Q: What is the target, and where is the site?

A: The target is ribosomal RNA small subunit methyltransferase G from Rhodobacterales. The site combines charged helix residues such as R17, R106, R110 and E111, loop residues P88, A89 and G113, and a strand carrying E115 and R117. The binder is a nanobody, numbered sequentially along its chain. Every structure and binding outcome here is a computed prediction, not a measurement.

Q: These are the starting sequences.

Target: MHDVLRELDVSRETSERLARYADLLEKWSQKINLVSPTTLSEADVRHFADSAQLLTLVHPENGKWVDLGSGAGFPGLVVATIAAERHPALHVIMIESDQRKCVFLRTVIRELGLEARVLTERIERVEPQQAQYISARALAPLDDLLPLVHRHCAPGCVALLPKGATWKKEVEKARGQWRFSLASHKSRTDPGAVILEIGDIAHA

Nanobody: DVQLQESGGGLVQAGGSLRLSCAASGSISDFYAMGWWRQAPGKEREFVARIGLLGFTVLADSVKGRFTISIDSAENTLALQMNRLKPEDTAVYYCFALNDDRYWGQGTQVTVSS

This is the structural model for those sequences.
């Protein structure tokens, strides 16, 4: 778990930002349904490392990283928090339709001074964002997710999509309607899970 | 309708100092963060520094130890103190501010002679 953050050479300042994010998450989860109680008890180790591992797969020196259906900020807000020092020219955009979750996301951004924005809207209604990187966690099955990713990709976009144990079946089903390049990376935090690296998305 | 106005640019000899200021038309507390980018002739705009309202700062590696970013809430201004300037610091310096939108100033020229 902590090995992911060590690999990223997370500074003391970034650790302090992550700690403050965790404190806000706990406080706000008492008032709104951000995460389950089980998730909250594990947030500072598993969920942060689970999101942070995306930054071990790409080196986003600049441009846009778009996170779809950001919820409590996994992975988008974790990425933005670590990227504040590691990739200071990266701009993170979080698309989330739930107004209360968006207020939470903006609160964290403001308190930590992050290079990030929140778009309070349904993903399919936001203007195409022309992202260089896209992430989405636990949003939809892959065949339903790919149209949303495709809408917001710039040419050369890399999508990083955490998936559970059924990912092979999801890929097989998605190939019926979509063409895309694929690399799978074993999750560093969840046995049986992967991060799907997807590019060159087109209708089949 | 946010307007950002930089000041404090100019010509300075290598090893010298300059202090840039950025005034905003509205309250700076309305932003998530403010900061500075710069663009040298023939190059792309590059990140210099950013500060959040709670005091978290980020500086580009090339300016760490030489530049300091700060907010003066009483004067409603952002500042960049630039010390031990090098010819490589020659650029147009742009103030930026961030909330749900991103705002840029018009830029101020900094020229460091050798």
């Amino acid at each position: 778990m902590h090995d992911v953050l060590r690999e990223l050479d997370v500074s003391r300042e970034t650790s302090e930002r992550l700690a403050r994010y965790a404190d806000l998450l706990e406080k706000w989860s008492q008032k709104i349904n951000l995460v389950s109680p089980t998730t909250l008890s594990e947030a500072d180790v598993r969920h942060f490392a689970d999101s942070a591992q995306l930054l071990t797969l790409v080196h986003p020196e600049n441009g846009k990283w778009v996170d779809l259906g950001s919820g409590a900020g996994f992975p988008g807000l974790v990425v933005a928090t670590i990227a504040a020092e590691r990739h200071p020219a990266l701009h993170v955009i979080m698309i989330e339709s739930d107004q209360r979750k968006c207020v939470f996301l903006r609160t964290v951004i403001r308190e930590l001074g992050l290079e990030a924005r929140v778009l309070t809207e349904r993903i399919e209604r936001v203007e195409p964002q022309q992202a260089q990187y896209i992430s989405a966690r636990a949003l939809a099955p892959l065949d339903d997710l790919l149209p949303l990713v495709h809408r917001h990709c710039a040419p050369g976009c890399v999508a990083l999509l955490p998936k559970g144990a059924t990912w092979k079946k999801e890929v097989e089903k998605a190939r019926g309607q979509w063409r895309f390049s694929l690399a799978s990376h074993k999750s560093r935090t969840d046995p049986g899970a992967v991060i799907l690296e997807i590019g060159d998305i087109a209708h089949a | 309708d946010v307007q950002l106005q930089e000041s404090g640019g100019g010509l300075v000899q290598a090893g010298g100092s300059l202090r840039l200021s950025c005034a905003a038309s509205g309250s700076i507390s309305d932003f998530y963060a403010m900061g500075w980018w710069r663009q040298a002739p023939g190059k792309e705009r590059e990140f210099v520094a950013r500060i959040g309202l709670l005091g978290f700062t980020v500086l580009a590696d090339s300016v760490k130890g030489r530049f300091t970013i700060s907010i003066d809430s009483a004067e409603n201004t952002l500042a960049l103190q630039m010390n031990r300037l090098k010819p490589e610091d020659t650029a147009v310096y742009y103030c930026f501010a961030l909330n749900d939108d991103r705002y840029w100033g018009q830029g101020t020229q900094v020229t460091v002679s050798s």

The starting nanobody is the reference until a variant overtakes it. What does the substitution F56E do?

A: Binder F56, in CDR2, lies against target R17, R20, E111 and L112. The substitution is predicted to diminish binding greatly. The model cannot place the variant with confidence, so its contacts are unknown. Glutamate might seem suited to the arginines, but it probably gives up useful nonpolar surface and brings a negative charge near target E111.

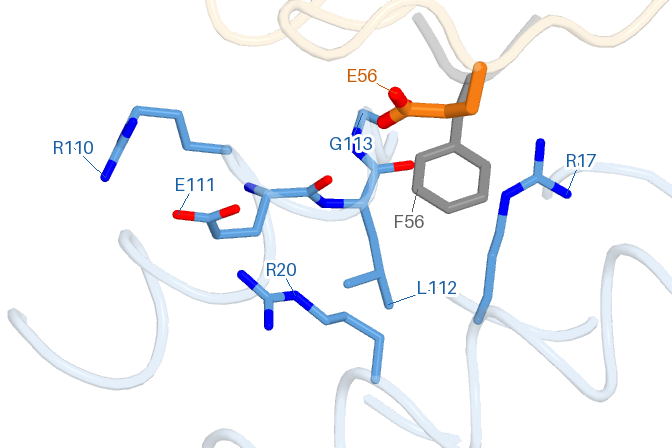
F56E near target R17, R20, E111 and L112, with the old side chain in gray, the new one in orange and target residues in blue. Only one of the repeated predictions is pictured each time, with dashes for its possible hydrogen bonds; the text follows the consensus of the predictions, so the two can differ.

Q: What about F96H, in CDR3?

A: Binder F96 only grazes target E115. The calculation favors this variant, which becomes the reference. Histidine also makes little contact. Elsewhere, binder D101 gains a salt bridge to target R117, while binder R50 loses hydrogen bonds to the backbone of target A84 and G113. A polar ring may suit the charged surroundings, though the contacts do not settle the cause.

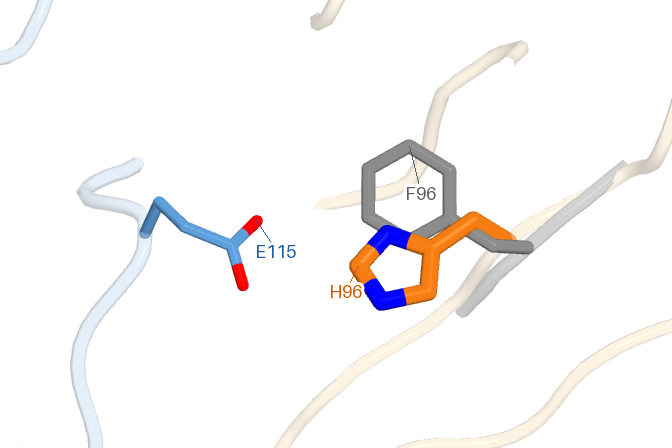
F96H beside target E115.

Q: And H96L at the same position?

A: Binder H96 sits at the fringe of target E115. With leucine, the nanobody is less likely to bind, by the model, so H96 stays. Leucine is just as peripheral, and binder A33 loses contact with target G113. Both hydrophobic residues tried here trail histidine, which suggests that polarity helps.

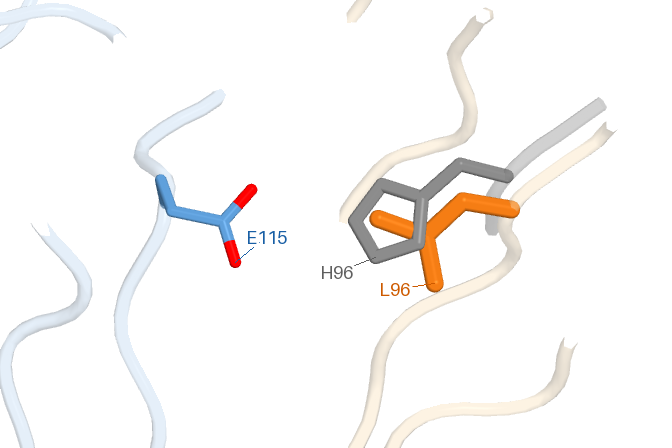
H96L beside target E115.

Q: How do L54P and L98R fare together?

A: Binder L54, in CDR2, touches target E111, and L98, in CDR3, touches target E115. The pair is strongly disfavored by the calculation and is dropped. P54 keeps its contact, while R98 forms a salt bridge with target E115 and hydrogen bonds to the backbone of target L114 and A116. Binder L53 gains contact with target R110, and binder Y32 stops resting against target R106. The attractive new bonds do not explain the result. Proline may distort CDR2, but neither substitution is tested alone.

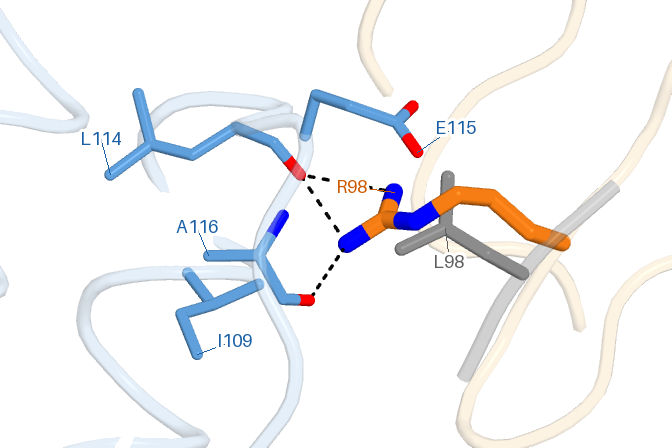
L98R, made together with L54P, near target L114, E115 and A116.

Q: What happens with Y32I, in CDR1?

A: Binder Y32 hydrogen bonds to target R106 and lies against it, I109 and R110. Isoleucine is predicted to impair binding severely, and the reference is unchanged. I32 touches only target I109 and G113. Binder R50 loses its close packing with target E115, although binder K64 gains a salt bridge to target E85. A side chain unable to hydrogen bond probably fits this partly polar spot poorly.

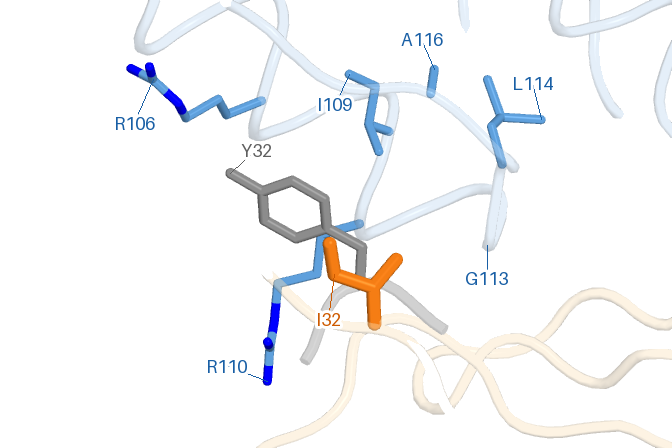
Y32I near target R106, I109, R110 and G113.

Q: What does the neighboring substitution F31E do?

A: Binder F31 just brushes target R110. By the model, the variant is far less likely to bind, and it is set aside. No reliable arrangement of the complex emerges. So faint a contact does not explain the loss, though phenylalanine may help shape CDR1.

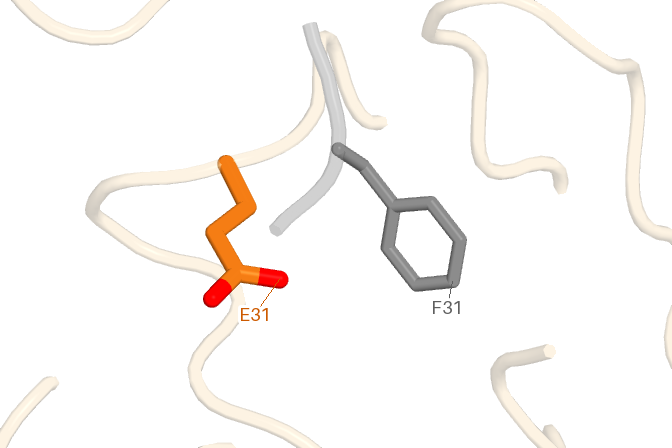
F31E, with no target residue close enough to be drawn.

Q: What about Y32Q combined with L54R?

A: Binder Y32 contacts target R106, I109 and R110, and binder L54 rests on target E111. Together the substitutions are predicted to boost binding, and both join H96 in the reference. Q32 gives up target R106, keeps I109 and R110, and hydrogen bonds to the backbone of target L114 and A116. R54 adds a salt bridge to its contact with target E111. Glutamine's amide can pair with exposed backbone as isoleucine cannot, and arginine complements an acid. Either or both could account for the gain.

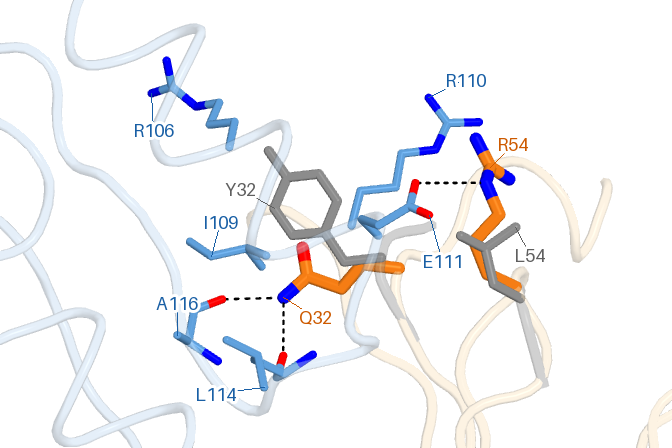
Y32Q and L54R near target R106, I109, R110, E111, L114 and A116.

Q: How does F56Y compare?

A: In this reference, binder F56 touches target R17 and L112. Tyrosine leaves predicted binding essentially unchanged, and F56 is retained. Y56 has the same partners, and binder V58 picks up target P88. Taken with the glutamate variant, this suggests that the aromatic ring matters and an added hydroxyl does little.

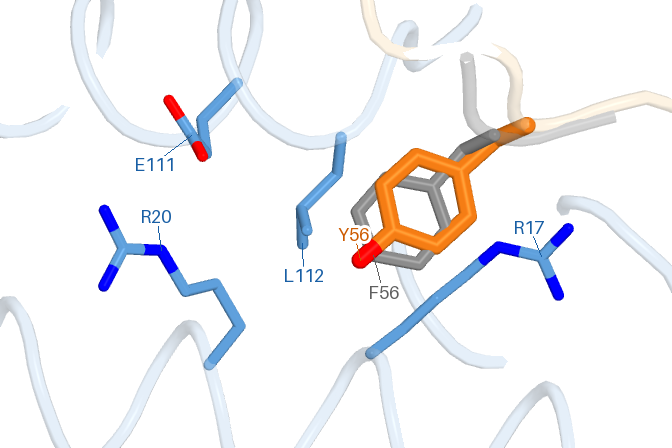
F56Y near target R17 and L112.

Q: What comes of R50K with R102Y?

A: Binder R50, in CDR2, and R102, in CDR3, both form salt bridges with target E115. R50 also hydrogen bonds to the backbone of target P88, and R102 touches target H91. The calculation heavily disfavors the pair, so both arginines stay. The complex is too uncertain to read contacts from. Disturbing both partners of target E115 is a plausible cause, but this variant cannot apportion the loss.

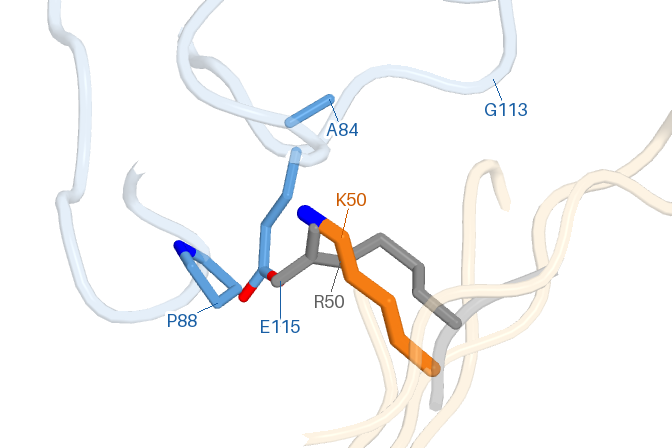
R50K, made together with R102Y, near target P88 and E115.

Q: And V58S, in CDR2?

A: Binder V58 sits against target A84 and E85. Serine is predicted to improve binding and is carried into the reference. Its new contact is a hydrogen bond to the backbone of target A84. Binder F56 now also reaches target E13 and E16, and the backbone of binder T57 hydrogen bonds to target E13, while binder R102 leaves target H91. A small polar side chain seems to let CDR2 settle against the helix carrying those glutamates.

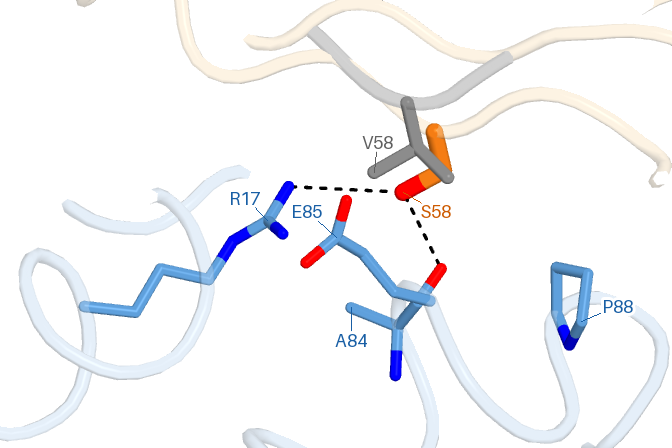
V58S near target A84 and E85.

Q: What do G52P and L98T do together?

A: Binder G52, in CDR2, has only a glancing contact with target G113, and binder L98 lies on target E115. A large drop in binding is predicted, so neither is kept. The model finds no convincing placement. Proline could strain the loop, and threonine offers less nonpolar surface than leucine, but their effects cannot be separated.

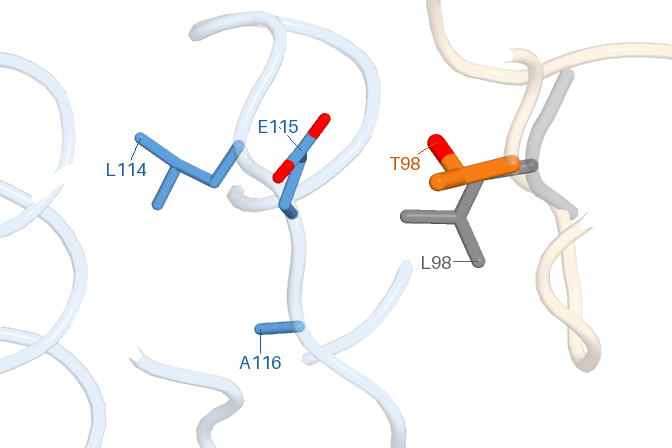
L98T, made together with G52P, near target L114, E115 and A116.

Q: How does S58F fare?

A: Binder S58 hydrogen bonds to the backbone of target A84. The calculation disfavors phenylalanine, and serine remains. F58 lies against target R17 and A84 without that bond. Binder F56 loses target E13 and E16, and binder T57 loses its bond to target E13. These contacts are also absent with valine, supporting the idea that this position suits something small and polar.

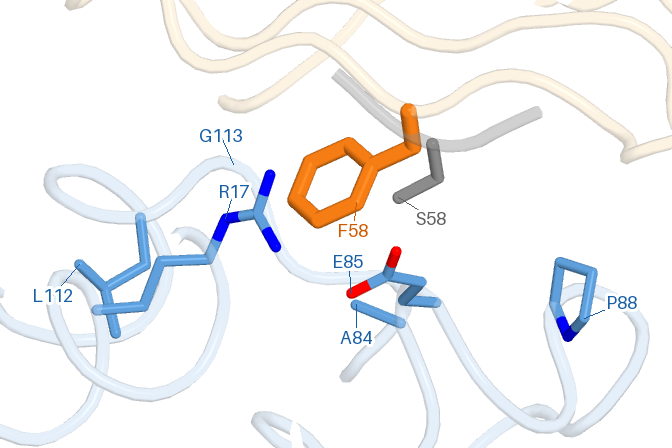
S58F near target R17 and A84.

Q: What about A33T, in CDR1?

A: Binder A33 rests against target G113. This variant is less likely to bind, according to the model, so alanine is kept. T33 touches both target G113 and L114. The added contact does not explain the decline, though a branched side chain may crowd the target's backbone.

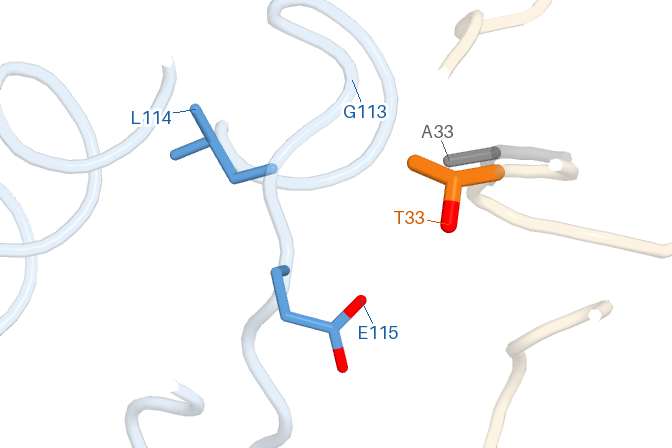
A33T near target G113 and L114.

Q: What does R50K do alone?

A: Binder R50 lies along target E115, forms a salt bridge with it and hydrogen bonds to the backbone of target P88. Lysine is predicted to diminish binding sharply, and the reference stands. K50 keeps only the salt bridge, and binder D100 loses its own salt bridge to target R106. Charge alone appears insufficient, probably because arginine's broad tip can engage several partners. This substitution could account for the earlier loss with R102Y, leaving that one's effect unknown.

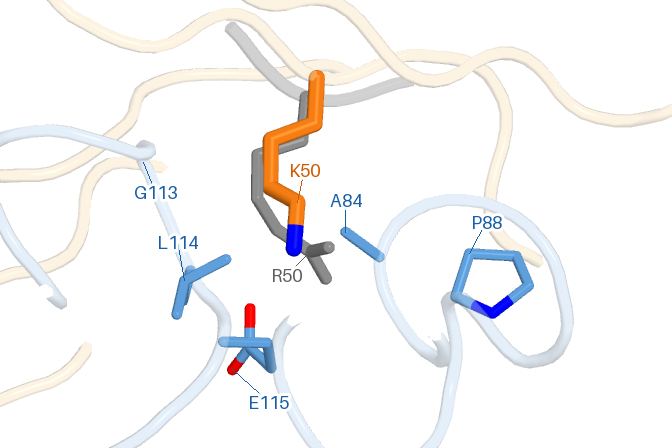
R50K near target P88 and E115.

Q: And G52A?

A: Binder G52 scarcely meets target G113. Alanine is predicted to impair binding and is not adopted. Its contacts with target R110, E111, L112 and G113 are all faint. The loop may need glycine's flexibility or lack of bulk, which would also fit the result for the variant containing proline here.

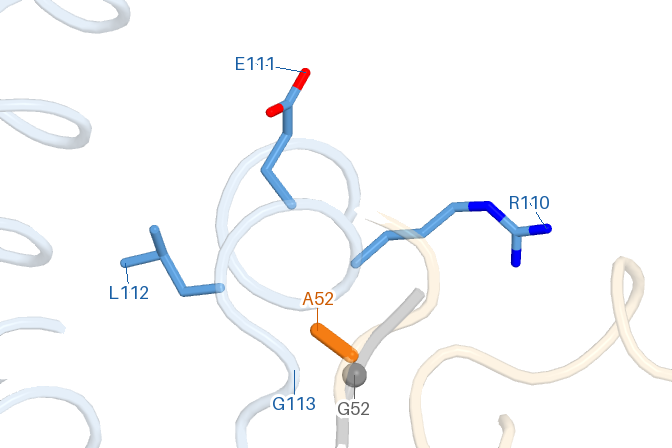
G52A near target R110, E111, L112 and G113.

Q: Which design is best overall?

A: The nanobody carrying Y32Q, L54R, V58S and F96H. The model places it confidently and finds it much more likely to bind than the starting design.

Its sequence is: DVQLQESGGGLVQAGGSLRLSCAASGSISDFQAMGWWRQAPGKEREFVARIGLRGFTSLADSVKGRFTISIDSAENTLALQMNRLKPEDTAVYYCHALNDDRYWGQGTQVTVSS

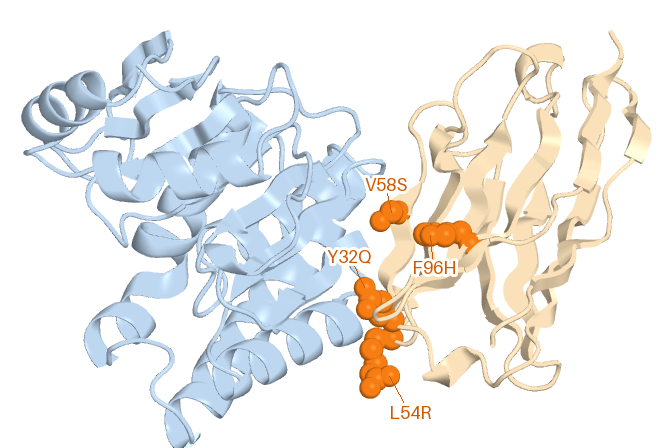
The whole final complex, with the target in pale blue, the binder in pale orange and side chains that differ from the start as orange spheres.

Q: What does this target want from a binder?

A: The predictions favor arginine at binder position 50, bridging target E115 and the P88 backbone, and an aromatic ring at 56 against target R17 and L112. They favor a small hydrogen bonding residue at 58 for the target's A84 backbone, and histidine over phenylalanine or leucine at 96. Binder Q32 and R54 are favored as a pair, meeting the backbone of target L114 and A116 and the charge of target E111.

The modelled interface also rests on binder W37 and F47 at the target's P88 and A89 loop, binder L98 and R102 at target E115, and binder D100 at target R106, though none is tested alone.

The calculations argue against glutamate at binder 31 or 56, isoleucine at 32, lysine at 50, and added bulk at 33, 52 or 58. Both variants with proline in CDR2 also fare poorly, although each carries a second substitution.